User: Which surface does this 68-residue minibinder cover on its target, a DUF4315 family protein from Clostridium?

Target: MEERKIKLLETKENIESKIKKYQEKLKSINHELKTIEFKEKSKSADEIVELLEGKGINDVQQFIQLMKEGKVNINNN

Starting binder: PSLAEILKERIEAVLDELRERAKISKYEPDIYEVIEYSEEQMKILDDDGLEQLLESAQAFYLFVRKLD

Here is the predicted structure of the unmutated complex.
């Protein structure tokens, strides 16, 4: 009875340790995925910025106003 | 995690980059205007609105960097 309890406790600790390790790895993977996606979106954002500059939009406050009106995105001008 | 949670995490990452940029940018007040606007919008936007906010915030960051 006591031997079985000790064995179950050891198994539980081992499983908890593995769960913690996998959670840390998942957190690292999620961070890396966000970085990759941000880099992809930044390339698209560069294209939008160049388009806006080509339209004569050089004022930060003008950009903010367009942003608040929902007119700054890749698919709608 | 939900799509909205993922999008909000991505938007927060952009806002963190904007906070760092504000320390050296001549557009500091404008950057904080966008940060405050974005924080308020994340409370009320649906998934489509969050995607648009993310794209807009990313574009704003790059626009300010280019003007600096």
């Amino acid at each position: 009875m006591e031997e079985r309890k000790i064995k179950l406790l050891e198994t539980k600790e081992n499983i908890e340790s593995k769960i913690k390790k996998y959670q840390e790895k998942l957190k690292s993977i999620n961070h890396e995925l966000k970085t990759i996606e941000f880099k992809e979106k930044s390339k698209s954002a560069d294209e939008i910025v160049e388009l806006l500059e080509g339209k004569g939009i050089n004022d930060v406050q003008q950009f903010i106003q367009l942003m608040k009106e929902g007119k700054v995105n890749i698919n709608n001008n | 995690p939900s799509l909205a949670e993922i999008l909000k995490e991505r938007i927060e990452a952009v806002l963190d980059e904007l906070r760092e940029r504000a320390k050296i940018s001549k557009y500091e007040p404008d950057i904080y205007e966008v940060i405050e606007y974005s924080e308020e919008q994340m409370k009320i936007l649906d998934d489509d609105g969050l995607e648009q906010l993310l794209e807009s915030a990313q574009a704003f960051y790059l626009f300010v960097r280019k003007l600096d």

Expert: It covers a mostly helical surface, where the target's hydrophobic V49, V60, F63, I64 and M67 lie alongside polar Q61 and K68. Binder helices 2 and 3 do most of the packing, while helix 1 forms salt bridges with target K34 and E37. All structures and outcomes here are computed predictions, not measurements.

User: What does the first round's substitution, S to A at position 56, do?

Expert: Binder S56, on helix 3, rests against target M67. The variant ranks about level, so the starting design remains the running best. Alanine touches target M67 and V72, and binder A59 reaches target I48, without evident benefit.

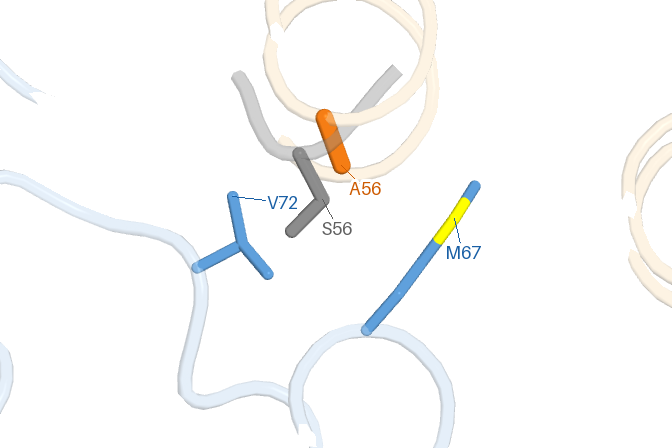
S to A at position 56, with the old side chain gray, the new one orange, and target M67 and V72 blue. Throughout, dashed lines are the polar contacts of just the one model drawn; the text counts only contacts that most of the models share.

User: And Y to W at position 37?

Expert: This helix 2 tyrosine lies against target M67 and K68. The design ranks higher and becomes the running best. Tryptophan keeps both partners, and its broader ring probably covers them better. Binder F63 gains target I57, while binder A59 trades target F63 for I48.

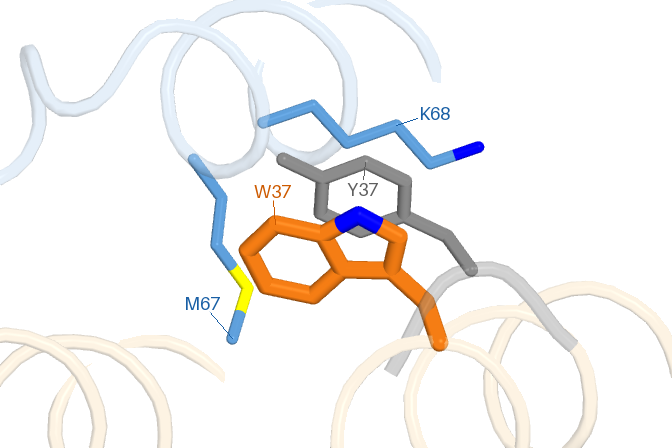
Y to W at position 37, beside target M67 and K68.

User: What about W to F at position 37 with F to M at position 60?

Expert: Binder W37 covers target M67 and K68, and binder F60, on helix 3, meets target V60, F63 and I64. The pair ranks lower. No reliable pose emerges, but lost aromatic surface at either site could be responsible.

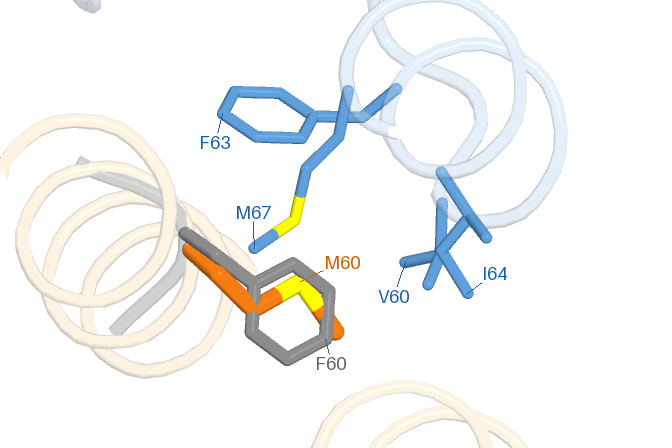
F to M at position 60, overlaid on the earlier pose near target V60, F63, I64 and M67.

User: How does E to L at position 33 fare with L to M at position 67?

Expert: Binder E33 hydrogen-bonds to target Q61, leans on I64 and forms a salt bridge with K68. Binder L67 only grazes target N58 and V60. This variant ranks far lower and cannot be placed with confidence. Leucine cannot make glutamate's polar bonds, a plausible cause, though neither substitution is isolated.

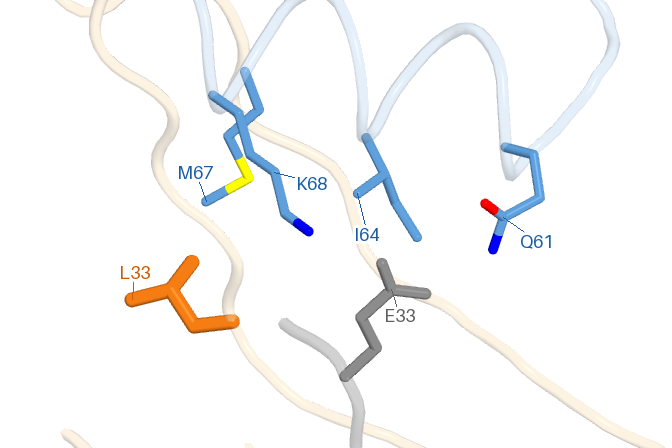
E to L at position 33, overlaid on the earlier pose near target Q61, I64, M67 and K68.

User: And E to N at position 33 with V to A at position 34?

Expert: The glutamate engages target Q61, I64 and K68, and the valine beside it on helix 2 touches target I64 and M67. The result ranks lower, with an uncertain pose. Losing the charge, the hydrophobic bulk or both may explain it.

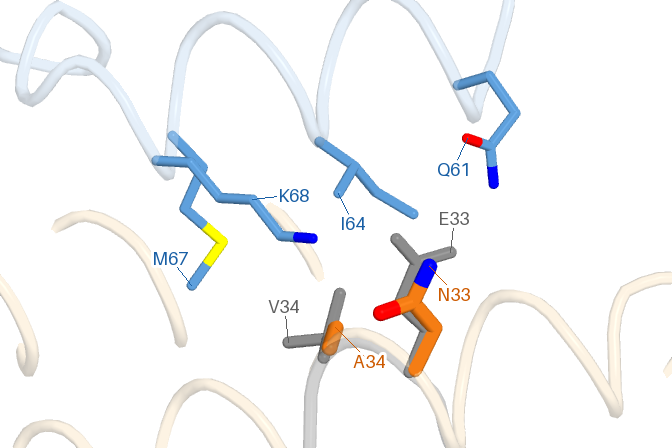
E to N at position 33 and V to A at position 34, overlaid on the earlier pose near target Q61, I64, M67 and K68.

User: What follows from A to R at position 57 and K to F at position 66?

Expert: On helix 3, binder A57 skims target M67, and binder K66 pairs with target E53 in the running best. Together they rank far lower. The pose is unresolved; arginine may crowd a small space, and phenylalanine cannot keep the salt bridge.

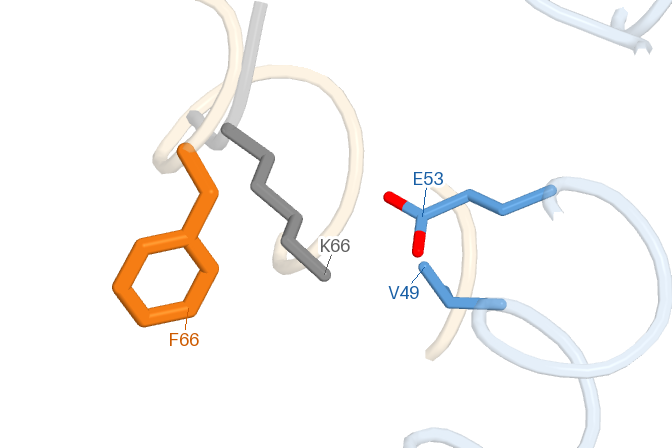
K to F at position 66, overlaid on the earlier pose near target V49 and E53.

User: What about E to A at position 12 with A to S at position 59?

Expert: Binder E12, on helix 1, has no steady partner on the target, while binder A59 nestles against target A45 and I48. The design ranks lower. Its pose shifts, with serine meeting target F63, binder K66 touching target V49, and position 12 still free. A hydroxyl may suit this nonpolar patch poorly, although the other substitution could contribute.

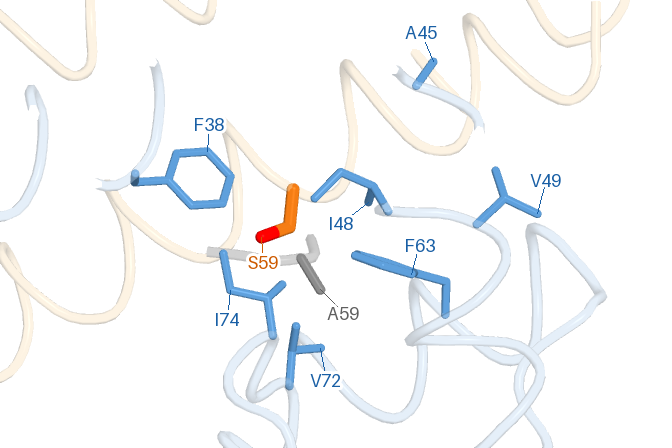
A to S at position 59, among target A45, I48, V49 and F63.

User: And S to Y at position 38?

Expert: This helix 2 serine makes only glancing contact with target M67. Tyrosine ranks far lower and yields no dependable pose. There is probably too little room for its ring.

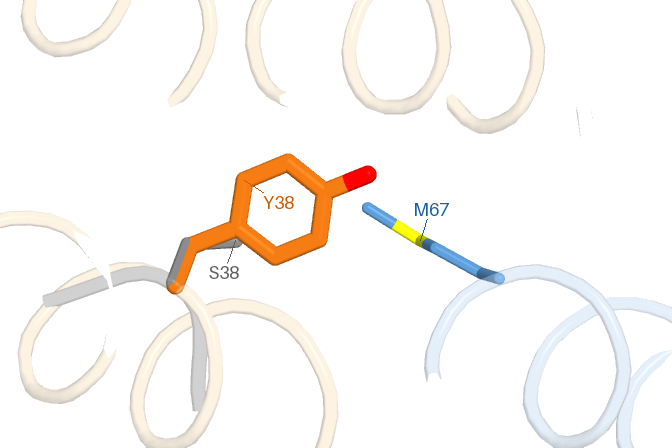
S to Y at position 38, overlaid on the earlier pose near target M67.

User: How about F to L at position 60 with L to E at position 62?

Expert: Binder F60 sits on target V60, F63 and I64, and binder L62 on target A45 and D46. The combination ranks lower, and its placement is unclear. Leucine may underfill the aromatic site, and glutamate may be repelled by target D46.

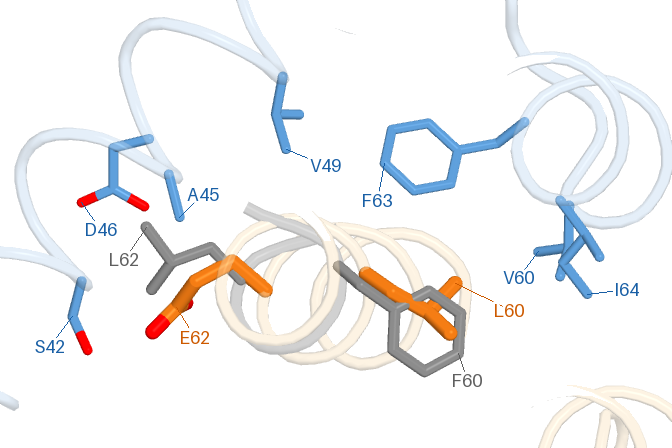
L to E at position 62 and F to L at position 60, with target A45, D46, V60, F63 and I64.

User: What does L to V at position 53 do?

Expert: This helix 3 leucine just brushes target M67. Valine ranks lower. It brushes the same residue, but the pose moves: binder L7 gains target H31, and binder A59 loses target I48. The local contacts do not explain this, though valine's weaker preference for helices might.

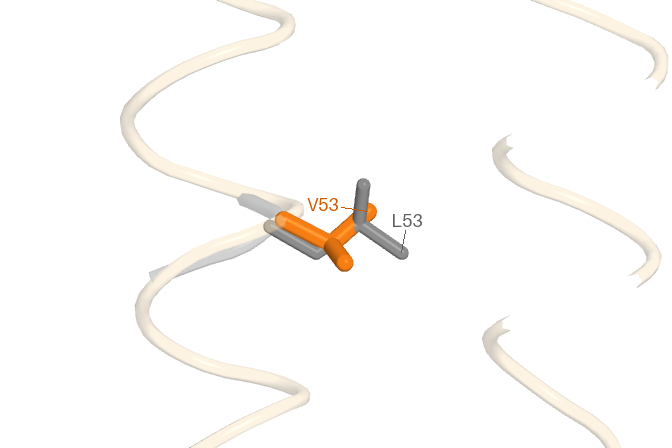
L to V at position 53, with the old binder overlaid on the new pose.

User: And A to E at position 13 with A to S at position 57?

Expert: Binder A13, on helix 1, makes no lasting target contact, and binder A57 hardly reaches target M67. The variant ranks far lower, without a trustworthy pose. Interface contacts offer little explanation; the binder's own packing may suffer.

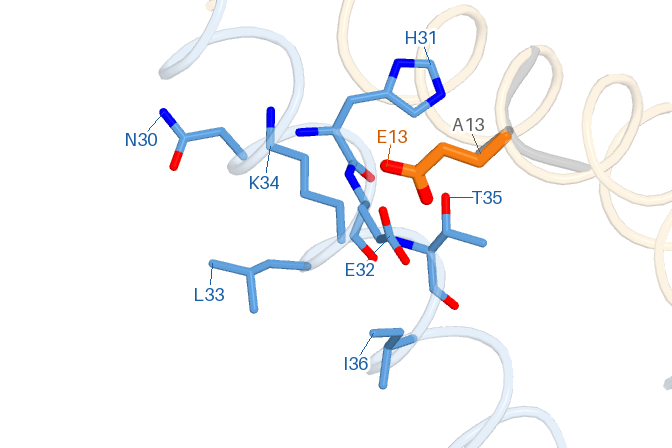
A to E at position 13, overlaid on the earlier pose near target N30 through I36.

User: What about W to Y at position 37 with K to Y at position 66?

Expert: The tryptophan covers target M67 and K68, and the lysine pairs with target E53. This ranks lower, leaving the round 2 design as the running best. Binder Y37 keeps the same partners, while binder Y66 lies on target V49 without the salt bridge. Undoing the earlier gain probably costs something, and losing the charge may too.

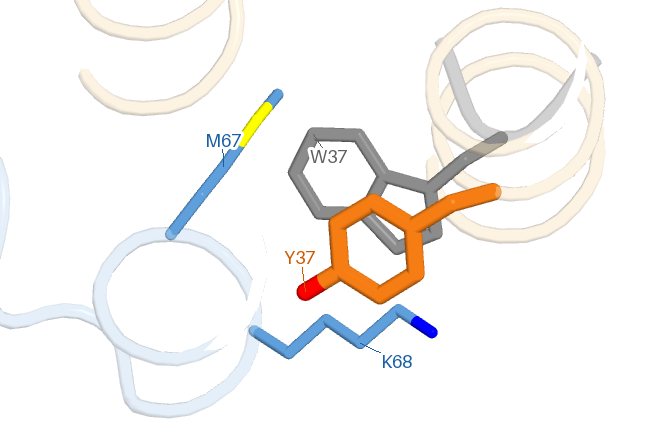
W to Y at position 37, beside target M67 and K68.

User: How does R to L at position 65 fare with L to R at position 67?

Expert: Near the end of helix 3, binder R65 has no steady target contact, and binder L67 grazes target N58 and V60. The design ranks far higher, and both substitutions join the running best. Binder L65 makes a backbone hydrogen bond with target H31. Binder R67 lies against target E53, forms a salt bridge with it and hydrogen-bonds to the backbone of target N58.

Elsewhere, binder E17, R21 and L62 gain target K34, H31 and F38 respectively, while binder F60 loses target V60. The added polar bonds probably help, but the credit cannot be divided between the substitutions.

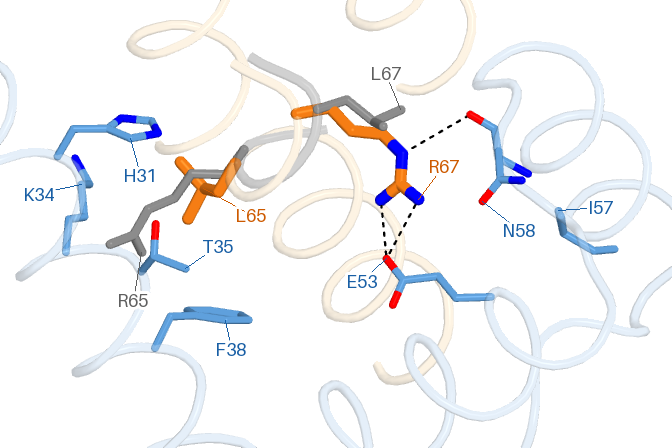
L to R at position 67 and R to L at position 65, with the old binder overlaid on the new pose near target H31, K34, E53 and N58.

User: And S to D at position 56 with L to A at position 65?

Expert: Binder S56 now touches target M67 and V72, and binder L65 has its backbone bond with target H31. The pair ranks far lower. In a shifted pose, aspartate keeps only target M67, alanine has no steady contact, and helix 1 loses its bonds to target H31 and K34. A charge on a hydrophobic patch and the loss of leucine's bulk are both plausible causes.

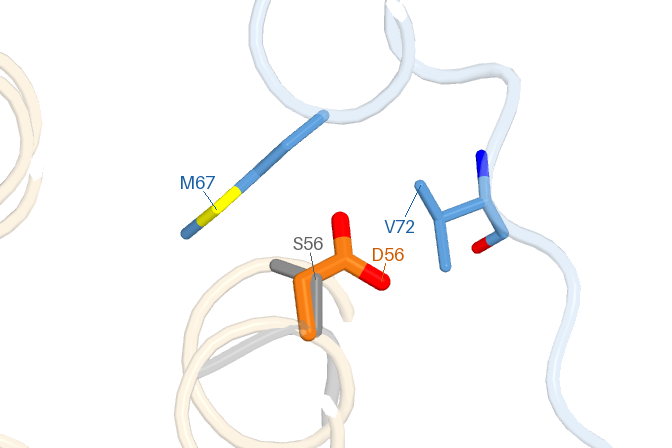
S to D at position 56, with the old binder overlaid on the new pose near target M67 and V72.

User: What about Y to P at position 27 with D to S at position 30?

Expert: Binder Y27, in a loop, and D30, on helix 2, both rest on target V60, and the aspartate hydrogen-bonds to target Q61. This design ranks far lower and has no convincing pose. Smaller side chains may uncover target V60, or proline may distort the loop.

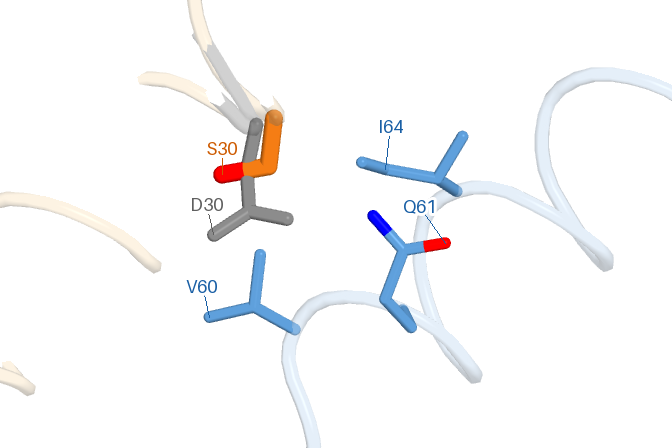
D to S at position 30, overlaid on the earlier pose near target V60, Q61 and I64.

User: And R to Q at position 21 with S to A at position 56?

Expert: Binder R21 hydrogen-bonds to target H31, and binder S56 touches target M67 and V72. The variant ranks higher and becomes the running best. Glutamine bonds to target K34, alanine keeps serine's partners, and binder L65 gains target T35. Binder E17 loses its salt bridge, and binder R67 packs less against target E53. Alanine plausibly suits its nonpolar neighbours, but alone it makes no clear difference in round 1, so the gain may depend on glutamine or the changed background.

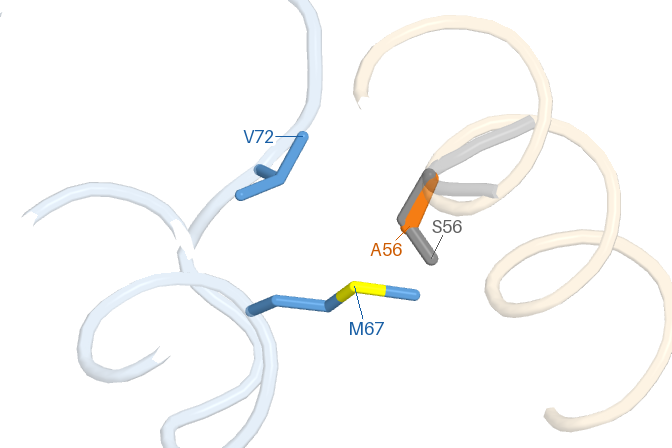
S to A at position 56, beside target M67 and V72.

User: Which design is best overall?

Expert: The round 16 design, which ranks far higher than the start and has a confidently predicted interface. It carries Q21, W37, A56, L65 and R67.

Final binder: PSLAEILKERIEAVLDELREQAKISKYEPDIYEVIEWSEEQMKILDDDGLEQLLEAAQAFYLFVLKRD

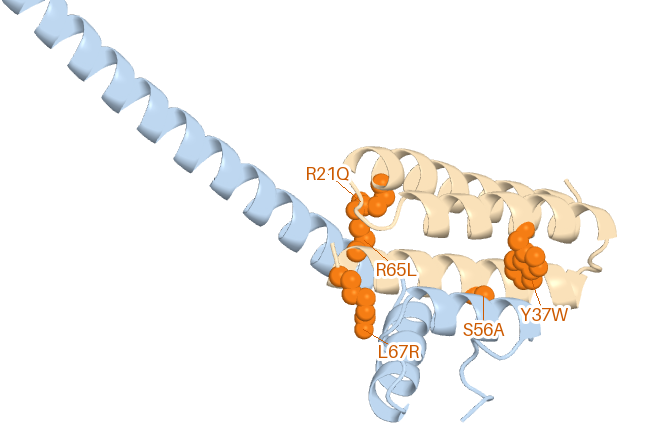
The final complex, with the target pale blue, the binder pale orange and side chains that differ from the start as orange spheres.

User: What does this target want from a binder?

Expert: The predictions favor a hydrophobic centre: tryptophan at binder position 37 over target M67 and K68, phenylalanines at 60 and 63 around target V60 and F63, aliphatic side chains at 34 and 62, and small ones at 56 and 59. Around it, they favor complementary polar groups, with binder D30 and E33 facing target Q61, E33 also pairing with target K68, and binder K66 and R67 facing target E53. Binder Q21 and L65 extend the interface toward target K34. Much of this rests on paired substitutions or modelled contacts alone.

The predictions argue against bulk at binder position 38 and valine at 53. Less directly, they discourage acids at 56 or 62, polar replacements for the alanines at 13, 57 and 59, trimming the side chains over target V60, and removing the charges at 33 and 66.